Researcher: A tryptophan in a loop, neighbouring a cluster of leucines and valines, marks this site on a MobA-like NTP transferase domain-containing protein from Actinomycetota. The starting design is a 66-residue minibinder.

The target sequence is: MTAVGVVLAAGSGSRFGAAKALVELDGERLVDRAVRVLRQGGCADVLVVAGAVPVRDVDALVVTNVDWPTGMASSLRVGLQSAQRLGDWPRAVLLLVDTPWIGAAAVRRLLEAPAGPAVQASYDGTPAHPVLLARAVWADVIAAASGDQGARVWLRQHPDDVTLVDCTGTGHPRDVDTPADLPPSRP

The starting binder is: DRRLKRAANILFYLRRELRKYPPSDPLARLIRRAIELAQRFLNGDDDLFEQVRRDFEEFERRARRR

Computed backbone of the complex, before any changes:
């Protein structure tokens, strides 16, 4: 069963001082890293939701969220509504640019899990990204999202519809919030 | 909306085709141009659909000659 990858990349990175999508880790932009992880995990097609800055030369279809200042909920809405309008994918896998240490094996485990409304990665028992959503719940997930809160609102309201998949050891859900969260360049 | 789905299908098809060519290949340059036009159309430049279609058809013609 196919899935579209959806990268949420619209934020300005105000605490970081630059748009995080274009920030580099090991010579790779965070947006390119997220796209690569989704593709290597099994999402052949990827949408990138951009906002604060243009995202050029990424191996994905880029859609622009003009409402990005209102928060994560608007970006999630644009991403899933674009997936609804642009293709017939039965599932979507969500990833953020902010969590660059999430690995392709986590995406693969979600895609291989038993079918259901939602599949969410856990790391040492703590739920995090990636999140897989069946198409049937996209409208409800959009409706529940608010402000800076994305899919987690619906996931927390519907625990019986969420399969947790252990992704411990595949990577780490640590986010990047300030430049100090990135390792220094090597000589 | 049929034009939107068509342009998206063209874009994803061309993304897959682009991976088959070295960056310097003249076909890769044509593919990248068509992708850029499709991106602009999908983001609201409503006048670009015919240009997307023409560039896609030109790519198909040239690829067949290889």
């Amino acid at each position: 069963m196919t899935a579209v990858g959806v990268v949420l990349a619209a934020g300005s990175g105000s605490r970081f001082g630059a748009a995080k999508a274009l920030v580099e880790l090991d010579g790779e932009r965070l947006v390119d890293r997220a796209v690569r992880v989704l593709r290597q995990g099994g999402c052949a097609d990827v949408l990138v939701v951009a906002g604060a800055v243009p995202v050029r030369d990424v191996d994905a279809l880029v859609v622009t969220n003009v409402d990005w200042p209102t928060g994560m909920a608007s970006s999630l809405r644009v991403g899933l509504q674009s997936a609804q309008r642009l293709g017939d994918w039965p599932r979507a896998v969500l990833l953020l640019v902010d969590t660059p240490w999430i690995g392709a094996a986590a995406v693969r485990r979600l895609l291989e899990a038993p079918a259901g409304p939602a599949v969410q990665a856990s790391y040492d028992g703590t739920p995090a990204h990636p999140v897989l959503l069946a198409r049937a719940v996209w409208a409800d997930v959009i409706a529940a999202a608010s402000g800076d809160q994305g899919a987690r609102v619906w996931l927390r309201q519907h625990p019986d519809d969420v399969t947790l998949v252990d992704c411990t050891g595949t990577g780490h859900p640590r986010d990047v919030d300030t430049p100090a969260d990135l390792p220094p360049s090597r000589p | 909306d049929r034009r939107l789905k068509r342009a998206a299908n063209i874009l994803f098809y061309l993304r897959r085709e682009l991976r088959k060519y070295p960056p310097s290949d003249p076909l890769a340059r044509l593919i990248r141009r068509a992708i850029e036009l499709a991106q602009r159309f999908l983001n609201g430049d409503d006048d670009l659909f015919e240009q997307v279609r023409r560039d896609f058809e030109e790519f198909e013609r040239r690829a067949r000659r290889r």

How do they fit together?

Modeller: Every structure and every shift in binding here is a computer prediction, with nothing measured. The binder's first helix lies across the target's Leu61, Leu86 and Trp89, with charged side chains reaching its Asp45, Asp59 and Asp88. The second helix meets the target's Leu61 and Val62. This design is the first reference, and a variant replaces the reference only by outranking it.

Researcher: The first round is F12H. In the first helix, the binder's Phe12 rests against the target's Asp45, Val46, Leu61 and Trp89. What does histidine do there?

Modeller: Predicted affinity is far lower, and the reference stands. The variant has no reliable binding pose, so its contacts cannot be read. A smaller, more polar ring probably suits this largely greasy pocket poorly.

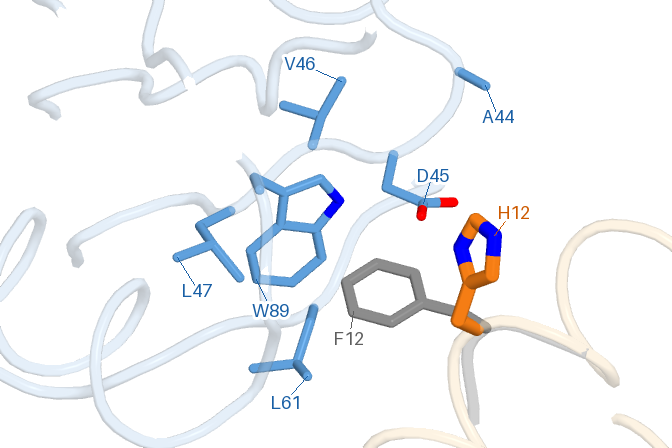
F12H laid onto the reference pose near the target's Asp45, Leu61 and Trp89, with the old side chain gray, the new one orange and target residues blue. Only one of the repeated predictions is pictured each time, with dashes for its possible hydrogen bonds; the discussion ignores those that don't recur across predictions.

Researcher: And F12Y, which keeps the ring lying on the target's Leu61 and Trp89 and adds a hydroxyl?

Modeller: It is expected to reduce affinity sharply and is set aside. Again the binder cannot be placed with confidence. The pocket may lack room for the hydroxyl, or a partner to repay the cost of stripping away its water.

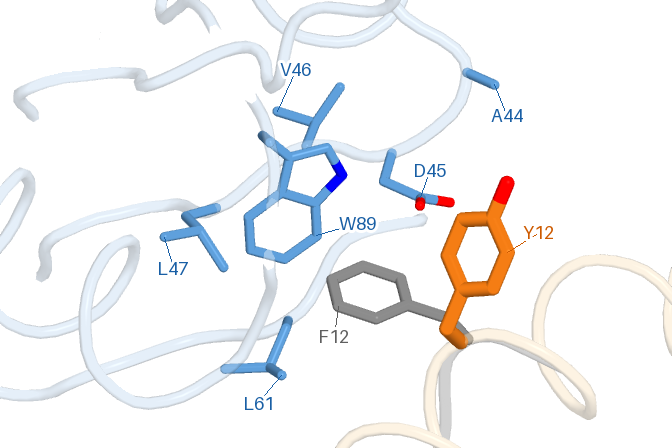
F12Y laid onto the reference pose, with the target's Asp45, Val46, Leu61 and Trp89.

Researcher: Next door is L11Y. The binder's Leu11 touches only the target's Leu61. How does tyrosine compare?

Modeller: Predicted affinity is much higher, and this becomes the reference. Tyr11 lies against the target's Ala60 and Leu61 and hydrogen bonds to the Ala60 backbone. The binder's Arg15 gives up its own bond to that backbone and gains a salt bridge with the target's Asp59. Tyrosine plausibly suits the edge of a strand, where its ring can cover nonpolar surface while its hydroxyl meets exposed backbone.

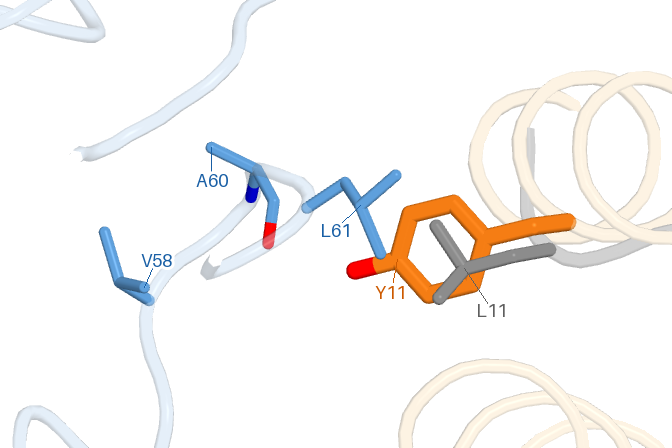
L11Y beside the target's Val58, Ala60 and Leu61.

Researcher: The next round combines L4E, R15N and I35L. In the first helix, Leu4 just grazes the target's Leu86, while Arg15 pairs with the target's Asp59 and bonds to its Val58 backbone. Ile35, in the second helix, has no lasting target contact.

Modeller: The combination is superior by the score, and all three mutations enter the reference. Glu4 lies along the target's Arg85 and Leu86, forming a salt bridge with Arg85. Asn15 hydrogen bonds to the target's Arg39 and Asp59, Leu35 stays off the interface, and Tyr11 adds a bond to the target's Leu61 backbone. Glutamate complements the nearby positive charge, and a neutral amide can serve both an acid and a base. Either might help, but no single mutation can take the credit.

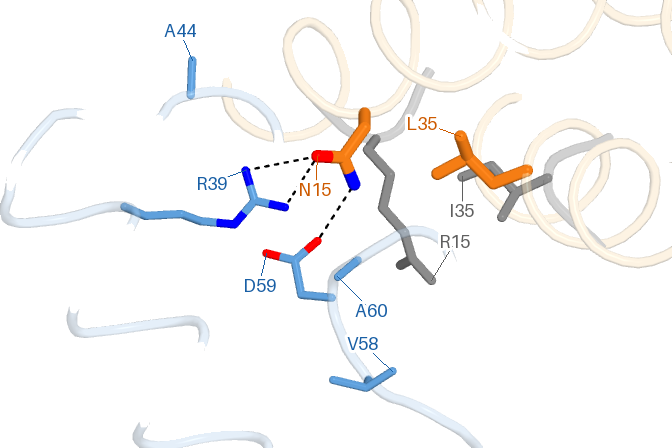
R15N and I35L, with the target's Arg39, Val58 and Asp59.

Researcher: What about K5R? Lys5, early in the first helix, now touches the target's Gly87 and forms a salt bridge with its Asp88.

Modeller: Predicted affinity is about the same, so lysine stays. Arg5 keeps the salt bridge, rests on the target's Leu86 and Gly87, and bonds to its Arg85 backbone. The added contacts bring no clear advantage, perhaps because either residue supplies the positive charge.

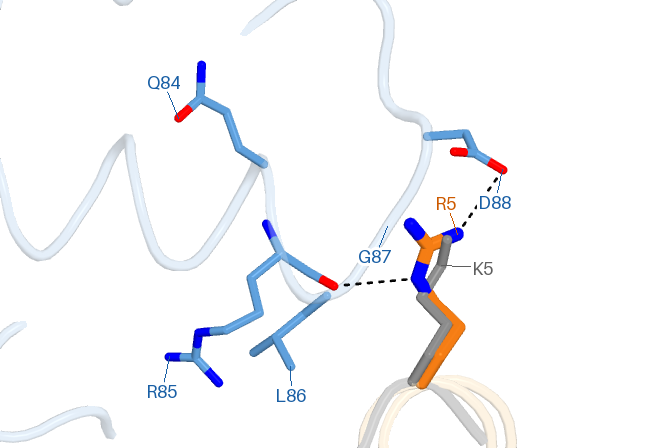
K5R near the target's Arg85, Leu86, Gly87 and Asp88.

Researcher: F12K puts a long, charged side chain where the binder's Phe12 contacts the target's Asp45, Leu61 and Trp89. What happens?

Modeller: The variant is far inferior by the score and is dropped. No dependable pose emerges. Although the target's Asp45 is close, a flexible chain with a charged tip is probably a poor substitute for a flat ring against leucine and tryptophan.

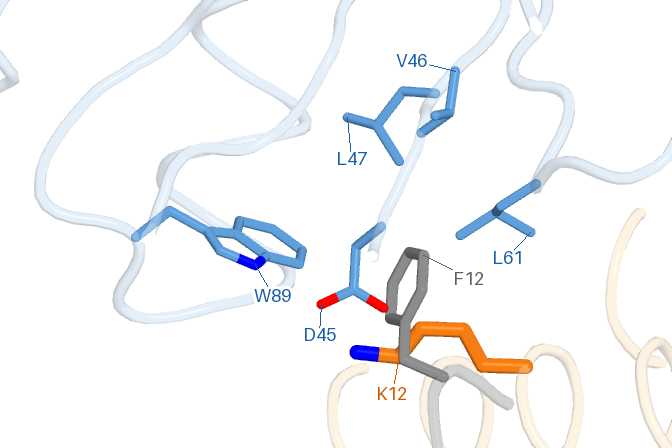
F12K among the target's Asp45, Leu47, Leu61 and Trp89.

Researcher: And F12T, with a short, branched side chain facing those same target residues?

Modeller: It is expected to reduce affinity greatly, so Phe12 remains. The binder's position is again uncertain. Threonine would likely leave much of the pocket empty while bringing a polar group into it.

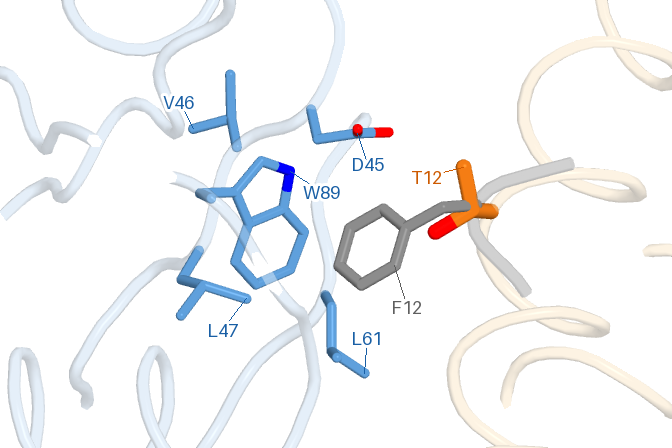
F12T with the target's Asp45, Val46, Leu61 and Trp89.

Researcher: In the second helix, the binder's Leu42 leans on the target's Leu61. How does L42F fare?

Modeller: It is expected to enhance affinity and joins the reference. Phe42 keeps the contact with Leu61 and also reaches the target's Leu86, while the binder's Arg19 stops resting on the target's Arg39. The larger ring appears to span the two leucines, burying more nonpolar surface.

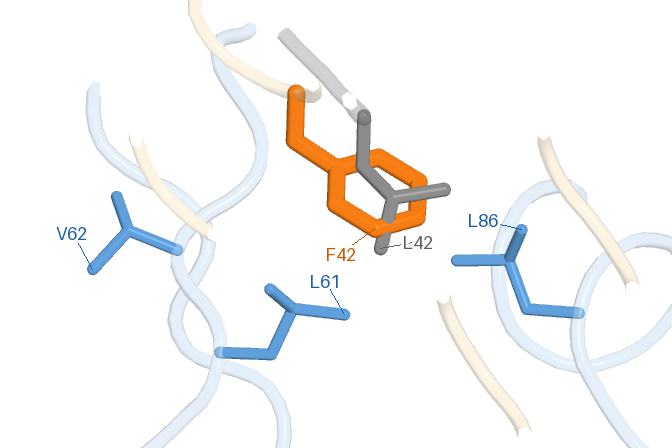
L42F next to the target's Leu61, Val62 and Leu86.

Researcher: P22A alters the loop between the binder's helices, where Pro22 has no regular contact with the target. Does it matter?

Modeller: The two are roughly level by the score, and proline is retained. Ala22 makes no lasting contact either. The binder's Lys5 loses a contact with the target's Leu86, a distant shift with no evident cause.

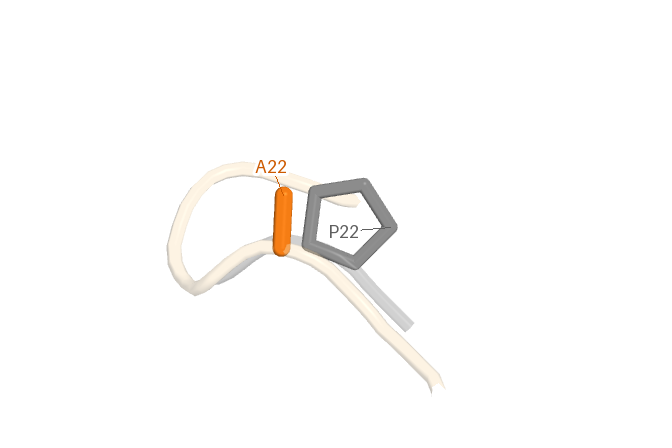
P22A, with no target residue close enough to be drawn.

Researcher: F12I offers a purely nonpolar side chain. In the current reference, Phe12 nestles against the target's Asp45, Leu47, Leu61 and Trp89. What is the result?

Modeller: Predicted affinity is much lower, with no trustworthy pose, and the reference is unchanged. Greasiness alone seems insufficient. Taken with the other substitutions here, this suggests that the pocket needs phenylalanine's size and flat shape as well as its lack of polar groups.

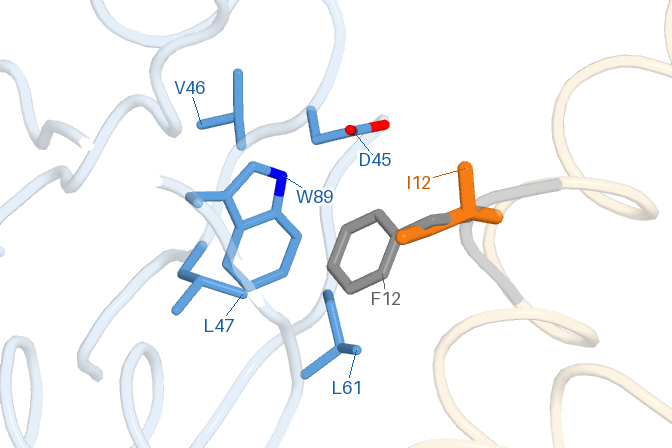
F12I among the target's Asp45, Leu47, Leu61 and Trp89.

Researcher: Now take Y11F, R33K and F42L together. Tyr11 rests on the target's Ala60 and Leu61 and bonds to the backbone of both. Arg33, in the second helix, has no persistent target contact, and Phe42 touches the target's Leu61 and Leu86.

Modeller: This set is inferior by the score, and none of it is kept. Phe11 preserves the packing without the hydrogen bonds, Leu42 reaches only the target's Leu61, and Lys33 stays clear of the target. Reversing L42F probably costs something, given its earlier result, but this round cannot divide the loss among the mutations.

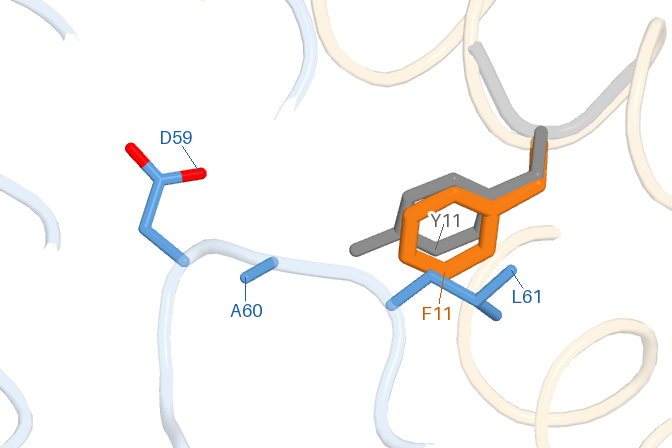
Y11F beside the target's Asp59, Ala60 and Leu61.

Researcher: K5R comes up again, now with Phe42 present. Here Lys5 touches the target's Leu86 and Gly87 and pairs with its Asp88. How does arginine do?

Modeller: It is expected to leave affinity essentially unchanged, and Lys5 carries on. Arg5 holds all those contacts and adds a hydrogen bond to the target's Leu86 backbone. An extra bond near the solvent may be worth little, since water can satisfy the same groups.

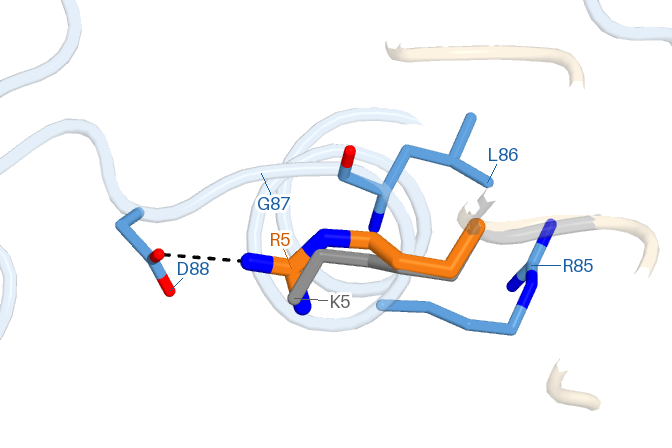
K5R with the target's Arg85, Leu86, Gly87 and Asp88.

Researcher: Consider E4Q, K5L and N15A in one round. The binder's Glu4 and Lys5 form salt bridges with the target's Arg85 and Asp88, respectively, and both touch its Leu86. Asn15 bonds to the target's Arg39 and Asp59.

Modeller: Together they are expected to reduce affinity, so the reference holds. Gln4 makes only a hydrogen bond to Arg85, Leu5 touches only Leu86, and Ala15 has no stable contact. The binder's Tyr11 also loses its bond to the target's Leu61 backbone, while Arg19 settles back against the target's Arg39. Removing the salt bridges and polar links around the rim is a plausible cause, though their separate shares are unknown.

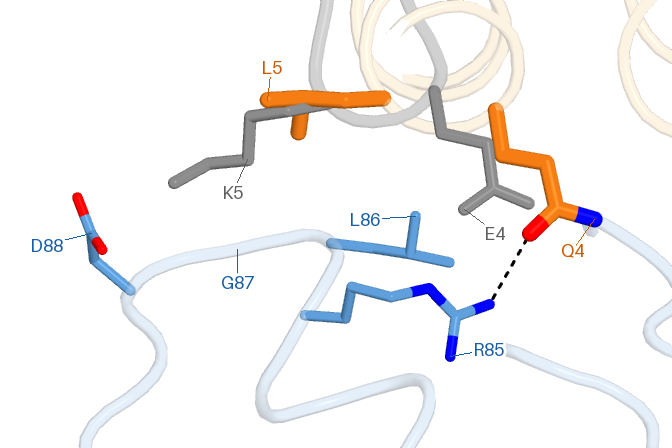
K5L and E4Q near the target's Arg85, Leu86 and Asp88.

Researcher: What does Y11F do alone? Tyr11 contacts the target's Ala60 and Leu61 through both packing and backbone hydrogen bonds.

Modeller: Predicted affinity is lower, and tyrosine stays. Phe11 still covers both residues but cannot bond to their backbone. Elsewhere, the binder's Lys5 loses the target's Leu86 and Asp88, Arg19 gains contacts with the target's Arg39 and Ala44 backbone, and Phe42 reaches its Val63. Since only the hydroxyl is removed, that group seems to contribute, perhaps partly by holding the helix in position.

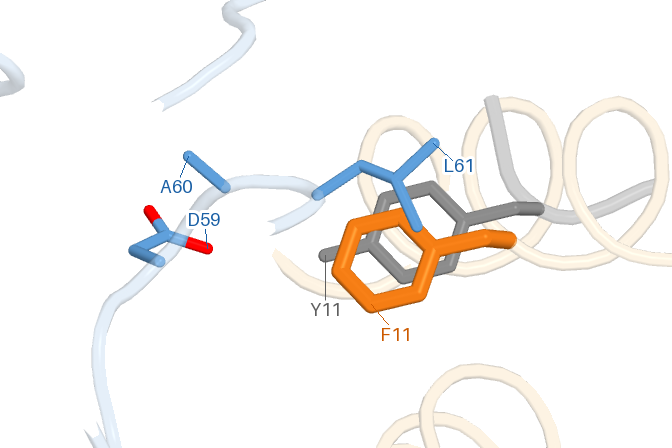
Y11F with the target's Asp59, Ala60 and Leu61.

Researcher: Then there is D45E, at the binder's own Asp45, a loop residue with no sustained target contact. What follows?

Modeller: Predicted affinity is much the same, and the mutation is not adopted. Glu45 also stays off the target, so a longer side chain with the same charge presumably has little to affect.

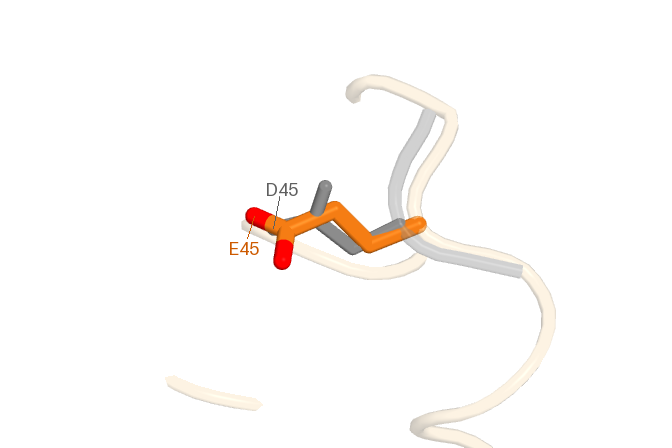
D45E in the binder, with no target residue near enough to be shown.

Researcher: Which design comes out best overall?

Modeller: The one carrying L4E, L11Y, R15N, I35L and L42F. Its predicted affinity is far higher than that of the starting design, and its interface is modelled with confidence.

Its sequence is: DRREKRAANIYFYLNRELRKYPPSDPLARLIRRALELAQRFFNGDDDLFEQVRRDFEEFERRARRR

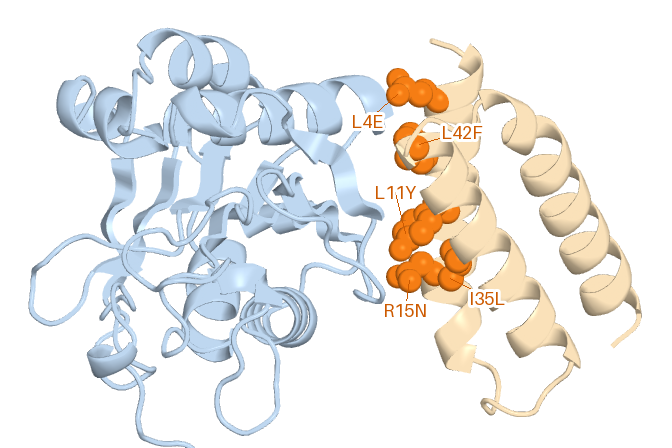
The whole final complex, with the target pale blue, the binder pale orange and side chains that differ from the start as orange spheres.

Researcher: So what does this target want from a binder?

Modeller: The predictions favor a close-fitting aromatic core. That means Phe12 against the target's Leu47, Leu61 and Trp89, Phe42 across its Leu61 and Leu86, and Tyr11 bonding to the backbone of its Ala60 and Leu61.

Around the core, they favor complementary polar groups, with evidence mostly from combined mutations: Glu4 for the target's Arg85, lysine or arginine at binder position 5 for its Asp88, and Asn15 between its Arg39 and Asp59. The binder's Ala8 on Leu86, Arg16 and Arg19 paired with Asp45 and Asp59, and Gln39 on the Val62 backbone complete the interface, though none is tested by mutation.

The loop mutations tried make little difference. The predictions argue against removing the Tyr11 hydroxyl, stripping the rim of its charges and hydrogen bonds together and, most strongly, replacing Phe12, even with a near relative.